The site on this N-acetylmuramoyl-L-alanine amidase from Bacillota poses a mixed chemical problem: a binder must cover aromatic and aliphatic side chains while also satisfying the polar groups among them. The starting design, an 84-residue minibinder, approaches it mainly with helices 2 and 3. All structures and outcomes here are model predictions, with no experimental test behind them.

Target sequence: MSLANNSYIVEIKEAHIMWGEYHPSRHSHSRREIYGEGYIQIPSDVAYKFNIFNSNNPFGISARYYCTSYDSYYDGWLLAQGNQSNPIYAKQFAEEGNLKGIGDWYDYVGATAGDYVKVVFTPQNHIIIEHSIDRFSFHI

Starting binder: SYEDLSAAAQFEVLEARMKEALEEDTVSAEELEEVLQQLMEVLRRRKEERDAGEEAMTEEEQQAMLQRLAAKYQEMKRRLAERQ

Predicted structure:
């Protein structure tokens, strides 16, 4: 059994939880203002396999995905984002217009580096996400 | 027939279509829309081929093809804008 033709699992890295920010809790009285930013990595082979294009792709193909979580906490719109070195494929999902959206979900589920996220694609560019400390214990 | 072609060959057909439109200066809003729809269908076929273990293009080859198509697509858009 491969990853289902409609899903992938990715390990959470420290950078994914604190994208662009230092971890605020240990050294800052204003930690709430920067804590909680985060994203979900899209491995390059997954982006290729599932045709996940970055939001700035030259064709204008939609990079918006409606997202809910298995635990029912998250409900929002994710944007597939890339960088300038890959003009076509995305490298991460983050909440559209809100860098704290996914970070808030990580905080809610108690995610830390080394845990896993499963991403399941449904029709019409919708996705379902679930966190687990064990890559073999996902419900979805 | 076209439906029997691999996704790789279908990409080449799409590239030739775009090249012809640029060479003959026949770009219209309708042609641009059709090109985009055709691209989406070829991408779906490529995913089906990979899911079936019928790998016809590497990731690098697909990325290079898409970059060539993107350049032509952007030029088609530029020409459409110039006609206004």
């Amino acid at each position: 059994m491969s990853l289902a033709n409609n899903s992938y699992i990715v390990e959470i890295k420290e950078a994914h939880i604190m994208w662009g920010e230092y971890h605020p809790s240990r050294h800052s009285h204003s930690r709430r203002e920067i804590y909680g930013e985060g994203y979900i990595q899209i491995p390059s082979d997954v982006a290729y396999k599932f045709n996940i294009f970055n939001s700035n792709n030259p064709f204008g193909i939609s990079a918006r995905y409606y997202c809910t979580s298995y635990d029912s906490y998250y409900d929002g719109w994710l944007l597939a984002q890339g960088n300038q070195s890959n003009p076509i494929y995305a490298k991460q999902f983050a909440e559209e217009g809100n860098l704290k959206g996914i970070g808030d979900w990580y905080d809610y589920v108690g995610a830390t580096a080394g845990d896993y996220v499963k991403v399941v694609f449904t029709p019409q560019n919708h996705i379902i996400i679930e966190h687990s400390i064990d890559r073999f214990s996902f419900h979805i | 027939s076209y439906e029997d072609l691999s996704a790789a060959a279908q990409f080449e057909v799409l590239e030739a279509r775009m090249k012809e439109a640029l060479e003959e200066d026949t770009v219209s809003a309708e042609e641009l829309e059709e090109v985009l729809q055709q691209l989406m269908e070829v991408l779906r076929r490529r995913k089906e081929e990979r899911d079936a273990g019928e790998e016809a293009m590497t990731e690098e080859e697909q990325q290079a093809m898409l970059q060539r198509l993107a350049a032509k697509y952007q030029e088609m858009k530029r020409r459409l804008a110039e006609r206004q």

Helix 2 runs past the target's Ile61, Phe59, Phe53 and the stretch from Tyr48 to Asn51. Helix 3 meets the target's Tyr48, Pro58, Phe59, Ile88 and Tyr89. Each trial alters the baseline, meaning the best design so far, and is compared with it. Substitutions are always in the binder.

## Trial 1: position 47

With lysine 47 to arginine in helix 2, the binder is predicted to grip the target about as well as before. Arginine keeps the positive charge and the contact with target Phe50, and adds a hydrogen bond to target Asn6. Binder Arg50, however, slips off target Tyr48, which may cancel the benefit. Lys47 stays.

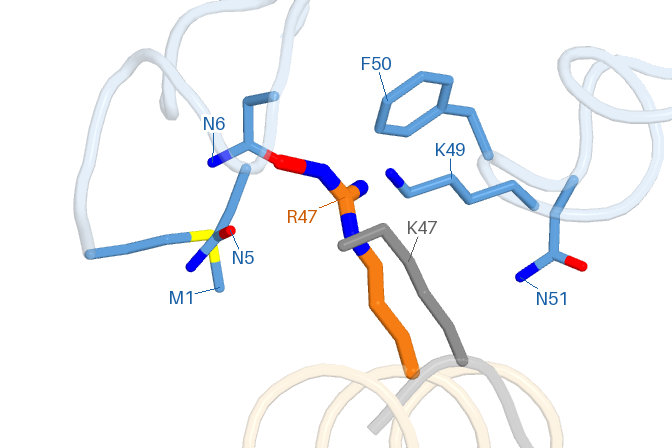
Lysine 47 to arginine near target Asn6 and Phe50, with the old side chain in gray, the new one in orange and target residues in blue. Dashes in these pictures mark polar contacts in a single prediction; the text counts only contacts that most of the models share.

## Trial 2: position 47

Changing lysine 47 to tyrosine leads to a large predicted loss of affinity. Lysine lies against target Phe50, whereas the variant cannot be placed reliably on the target. A rigid ring may fit poorly where flexible, positive side chains do well. The baseline stands.

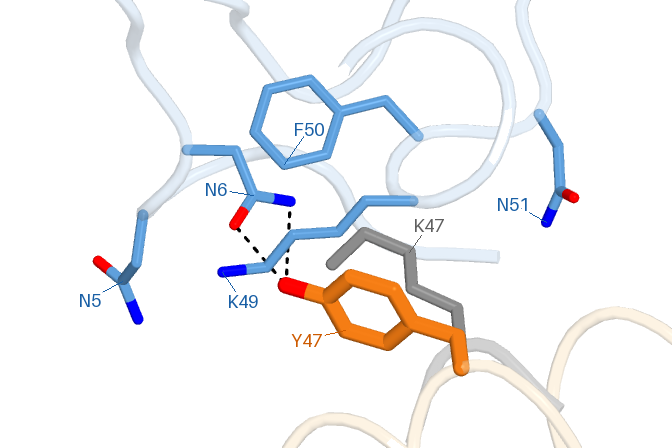
Lysine 47 to tyrosine, with target Asn5, Lys49 and Phe50.

## Trial 3: positions 43, 47, 59 and 73

The variant combining leucine 43 to phenylalanine, lysine 47 to glutamate, glutamate 59 to aspartate and tyrosine 73 to serine shows a large loss in computed affinity. The original residues touch target Asn51 and Phe53, Phe50, Tyr48, and Phe59, respectively. No dependable binding arrangement emerges, and no single change can be blamed. All are dropped.

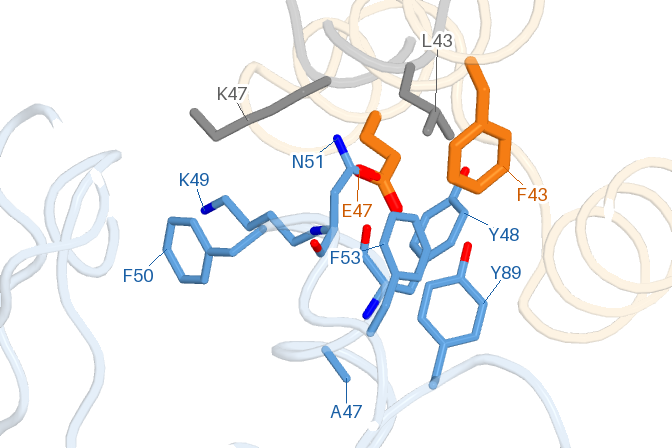
Lysine 47 to glutamate and leucine 43 to phenylalanine, laid onto the earlier pose near target Phe50, Asn51 and Phe53.

## Trial 4: position 73

With tyrosine 73 to lysine in helix 3, the predicted grip is far weaker. Tyrosine rests against target Phe59, while the variant's placement is uncertain. A flexible, charged chain is probably a poor cover for that nonpolar ring. Tyr73 is retained.

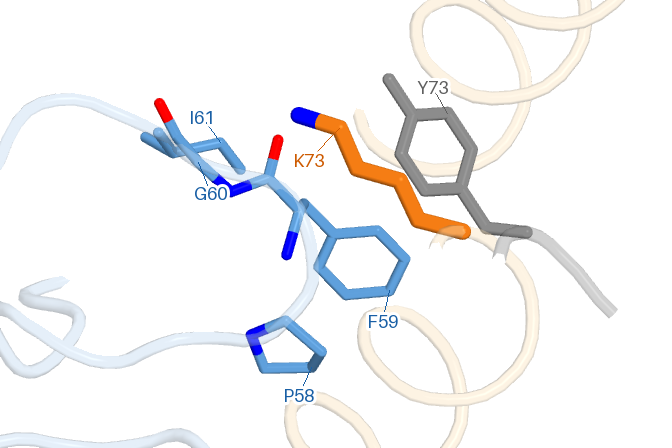
Tyrosine 73 to lysine, laid onto the earlier pose beside target Pro58 and Phe59.

## Trial 5: position 70

Changing alanine 70 to methionine lowers predicted affinity. The small helix 3 alanine sits against target Pro58 and Phe59. Methionine keeps Phe59 but exchanges Pro58 for target Phe53, and the binder docks differently, suggesting too little room for a long side chain. Ala70 stays.

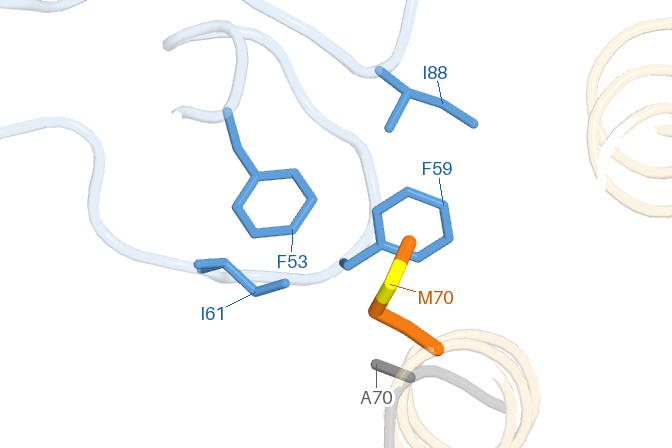
Alanine 70 to methionine near target Phe53 and Phe59, with the old binder laid onto the new pose.

## Trial 6: position 40

The methionine 40 to glutamine variant shows a gain in computed affinity. Methionine makes no lasting target contact from this helix 2 position, but glutamine reaches target Ile61. Binder Arg50 gains hydrogen bonds to the backbone of target Tyr48 and Lys49, while binder Met57 loses its bond to that Tyr48 and binder Leu66 leaves target Tyr89. The benefit may therefore come partly from the interface resettling. Gln40 enters the baseline.

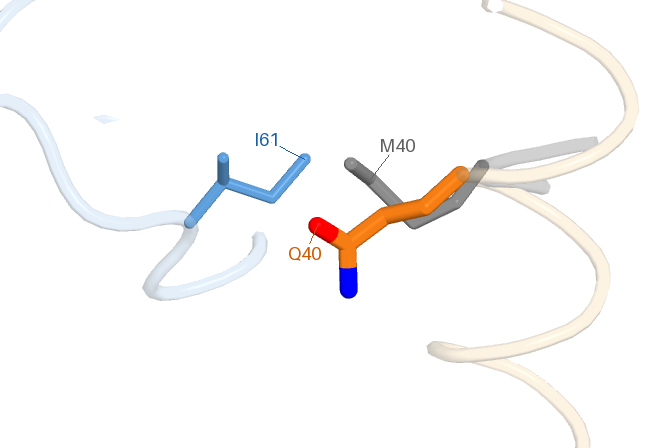
Methionine 40 to glutamine beside target Ile61.

## Trial 7: position 43

With leucine 43 to phenylalanine, the binder is expected to hold the target far less well. The ring keeps leucine's contacts with target Asn51 and Phe53 and adds target Ile61, and binder Arg46 gains hydrogen bonds. Further along helix 2, though, Lys47 and Asp51 lose target Phe50 and Asn5. The extra bulk may lever that end away. Leu43 stays.

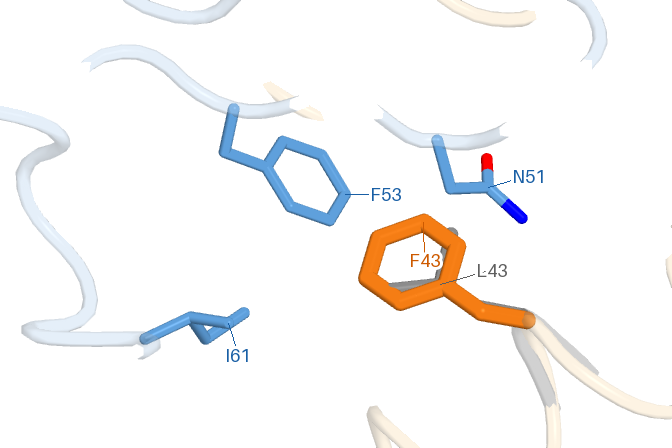
Leucine 43 to phenylalanine among target Asn51, Phe53 and Ile61.

## Trial 8: positions 39, 47, 51 and 59

Together, leucine 39 to glutamine, lysine 47 to tyrosine, aspartate 51 to serine and glutamate 59 to valine bring a large predicted loss of affinity. The old residues meet target Phe59, Phe50, Asn5 and Tyr48, respectively, and the variant finds no trustworthy placement. Tyr47 is damaging alone in trial 2, so the others cannot be judged. None is kept.

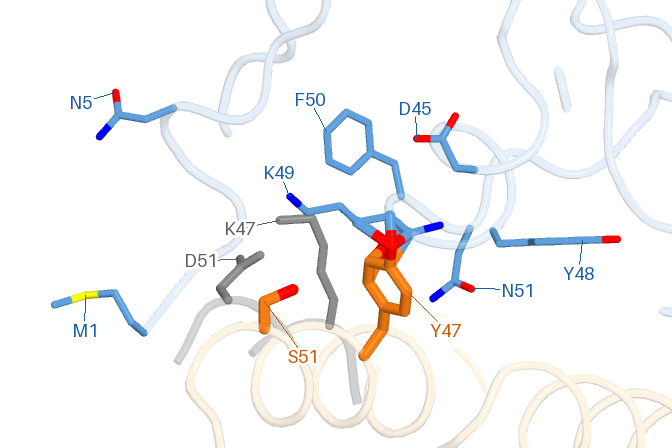
Lysine 47 to tyrosine and aspartate 51 to serine, near target Asn5, Lys49 and Phe50.

## Trial 9: positions 47, 50, 57 and 70

The variant with lysine 47 to tryptophan, arginine 50 to leucine, methionine 57 to tyrosine and alanine 70 to valine has much lower computed affinity. Trp47 spreads over target Asn6, Lys49 and Phe50, and Val70 keeps alanine's partners. Tyr57, in the binder's loop, loses methionine's faint contact with target Tyr48. Leu50 still touches target Lys49 but cannot make arginine's hydrogen bonds to that residue, Tyr48 and Asn51, a plausible though unisolated cost. The baseline stands.

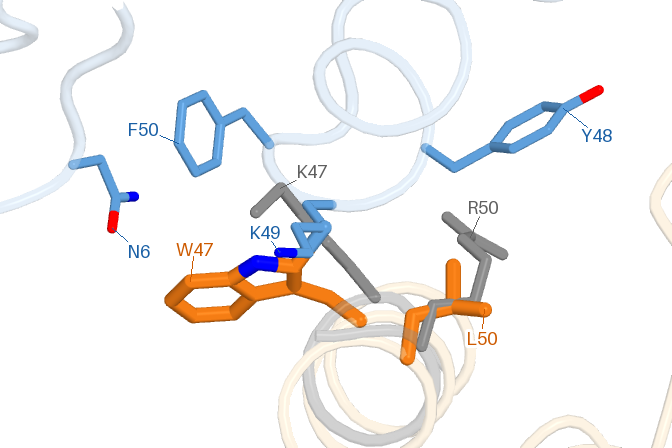
Lysine 47 to tryptophan and arginine 50 to leucine near target Tyr48, Lys49 and Phe50, with the old binder laid onto the new pose.

## Trial 10: position 40

With glutamine 40 to tryptophan, the modelled grip is much weaker. Glutamine lies against target Ile61, but the tryptophan variant has no reliable docking position. The site seems to accommodate slender side chains more readily than a broad indole. Gln40 stays.

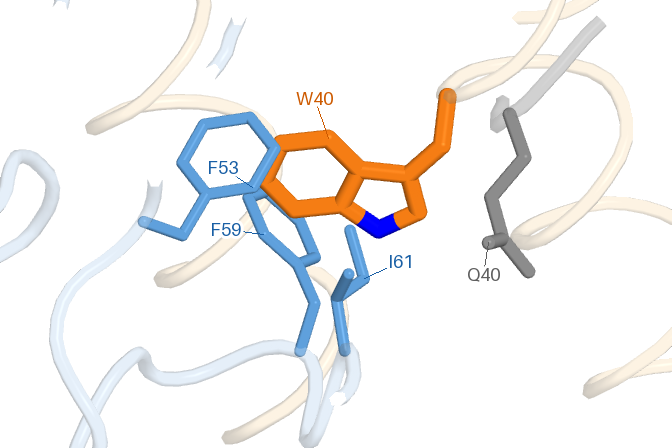
Glutamine 40 to tryptophan, laid onto the earlier pose near target Phe53, Phe59 and Ile61.

## Trial 11: position 73

Changing tyrosine 73 to leucine causes a large drop in predicted affinity. Leucine still touches target Phe59, and binder Arg46 and Lys77 gain hydrogen bonds. Yet binder Leu36, Leu43 and Lys47 lose packing against target Ile61, Asn51 and Phe50, respectively. The smaller side chain may alter how the helices sit. Tyr73 is retained.

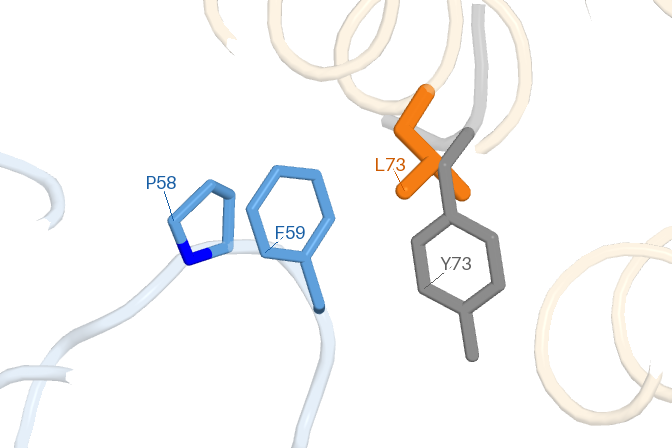
Tyrosine 73 to leucine beside target Pro58 and Phe59.

## Trial 12: positions 51, 59, 63 and 83

The variant with aspartate 51 to glutamate, glutamate 59 to glutamine, glutamine 63 to glutamate and arginine 83 to glutamine shows essentially unchanged computed affinity. Glu51 only grazes target Asn5, where aspartate packs against it. Gln59 stays against target Tyr48 without glutamate's backbone hydrogen bond, Glu63 gains target Tyr89, and position 83 remains out of contact. Gains and losses may cancel, and the set is not adopted.

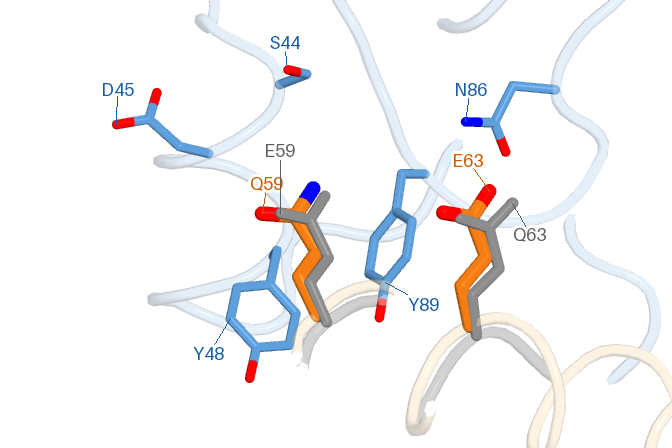
Glutamate 59 to glutamine and glutamine 63 to glutamate, near target Asp45, Tyr48 and Tyr89.

## Trial 13: position 59

With glutamate 59 to glutamine alone, the binder is predicted to grip better. This helix 3 residue stays against target Tyr48 despite losing its backbone hydrogen bond, and binder Gln63 gains target Tyr89. Removing a negative charge near target Asp45 may relieve repulsion. The other changes in trial 12 apparently offset this benefit. Gln59 joins the baseline.

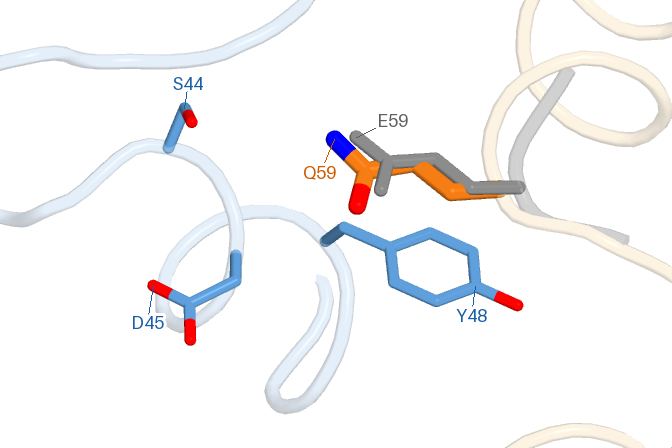
Glutamate 59 to glutamine near target Ser44, Asp45 and Tyr48.

## Trial 14: position 57

Changing methionine 57 to leucine brings a large predicted loss of affinity. Both loop residues make the same backbone hydrogen bond to target Tyr48, and binder Arg46 even gains contact with that tyrosine. The contacts do not explain the loss. Met57 stays.

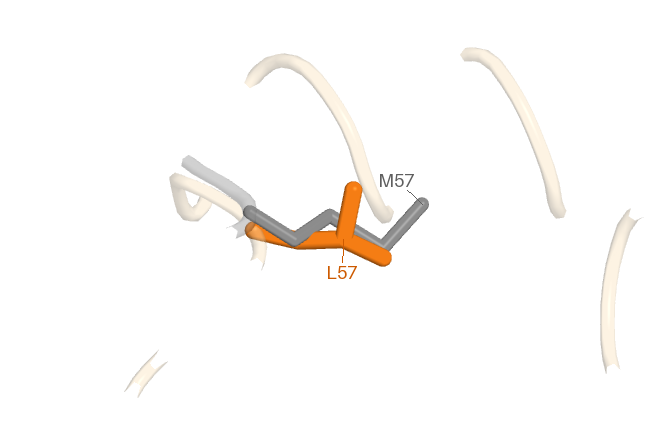
Methionine 57 to leucine, with no target residue close enough to be drawn.

## Trial 15: position 67

The glutamine 67 to leucine variant has about the same computed affinity. Glutamine only brushes target Ile88, while leucine makes a proper nonpolar contact with it. Neighbouring binder Leu66 loses target Phe53, so helix 3 may simply trade one contact for another. Gln67 stays.

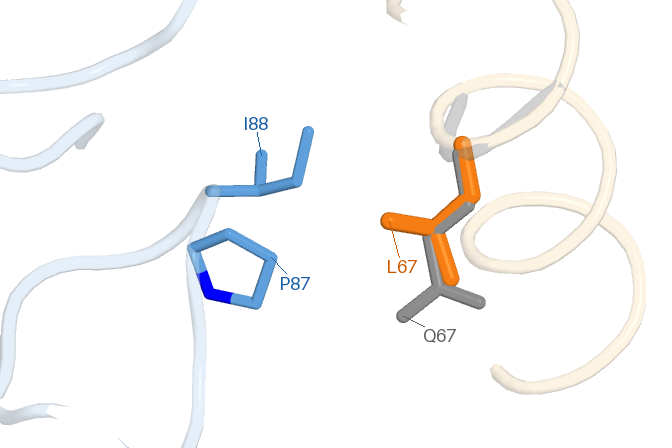
Glutamine 67 to leucine beside target Pro87 and Ile88.

## Trial 16: position 73

With tyrosine 73 to phenylalanine, the expected grip is far weaker. The ring still meets target Phe59, and binder Arg46 gains hydrogen bonds to target Tyr48 and Asn51. The missing hydroxyl has no identified partner on the target, so the contacts leave this result unexplained. The baseline stands.

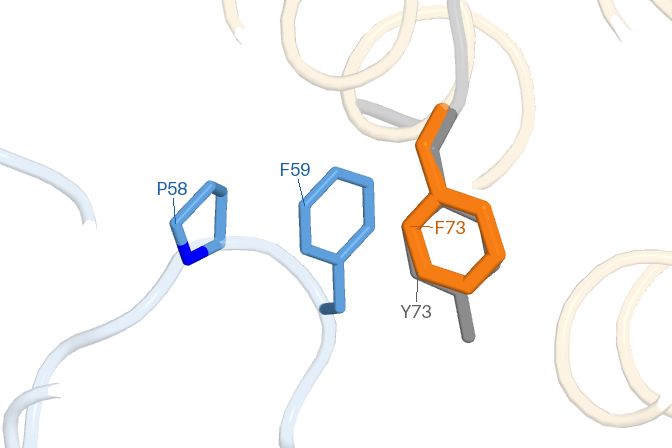
Tyrosine 73 to phenylalanine beside target Pro58 and Phe59.

## Trial 17: positions 46, 57, 66 and 73

Together, arginine 46 to histidine, methionine 57 to leucine, leucine 66 to valine and tyrosine 73 to phenylalanine raise predicted affinity. His46 and Leu57 give up their predecessors' contacts with target Tyr48. Val66 keeps target Phe59 and Ile88 and trades Phe53 for Tyr89, while Phe73 stays against target Phe59. Binder Gln59 gains a hydrogen bond to target Ser44, and binder Gln62 gains bonds to target Asn51 and the Tyr48 backbone, although binder Arg50, Gln63 and Gln74 lose some contact.

Leu57 and Phe73 are each strongly unfavorable alone on this same baseline, so their effects depend on context. Shorter side chains at 46 and 66 may let helix 3 settle differently, but no variant isolates either. All four are kept.

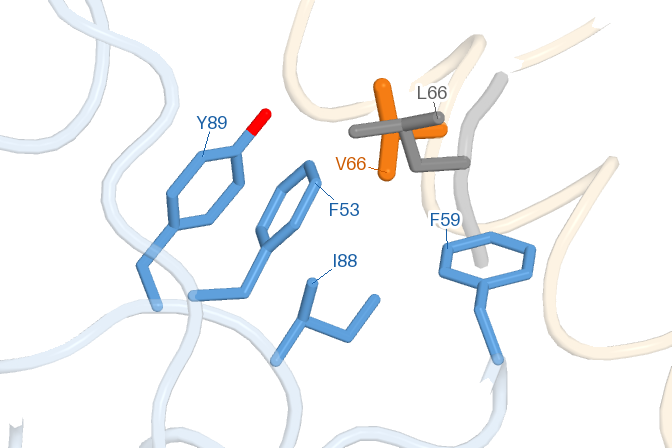
Leucine 66 to valine among target Phe53, Phe59, Ile88 and Tyr89.

## The resulting design

The best design overall is the trial 17 variant, carrying Gln40, His46, Leu57, Gln59, Val66 and Phe73. Its interface is modelled with confidence, and its predicted affinity is far above that of the start.

Final binder: SYEDLSAAAQFEVLEARMKEALEEDTVSAEELEEVLQQLQEVLRRHKEERDAGEEALTQEEQQAMVQRLAAKFQEMKRRLAERQ

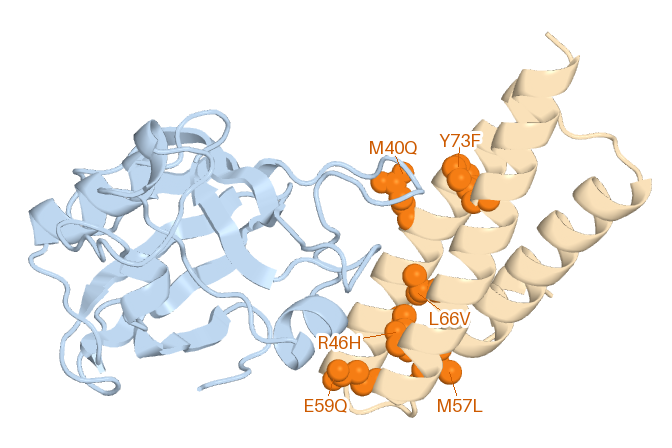
The whole final complex, with the target in pale blue, the binder in pale orange and side chains that differ from the start as orange spheres.

## What the target wants

The predictions favor a closely fitted nonpolar cover for target Phe59, supplied by binder Leu39, Val66, Leu69, Ala70 and an aromatic ring at 73. Position 70 does best small. At 73, tyrosine beats every single replacement tried, and phenylalanine succeeds only with accompanying changes. Binder Leu43 suits target Asn51 and Phe53, while Leu36 and a slender Gln40 cover target Ile61.

Around the target's Tyr48 to Asn51, the predictions favor polar side chains: flexible, positive lysine or arginine at binder position 47, and neutral glutamine over glutamate at 59. Binder Gln62 and Gln63 add hydrogen bonds, and Arg50 lies against target Lys49.

They disfavor bulky rings at binder positions 40, 43 and 47, methionine at 70, and lysine or leucine at 73. Extra contacts alone are a poor guide, since several variants gain hydrogen bonds through Arg46 while losing much of their predicted affinity.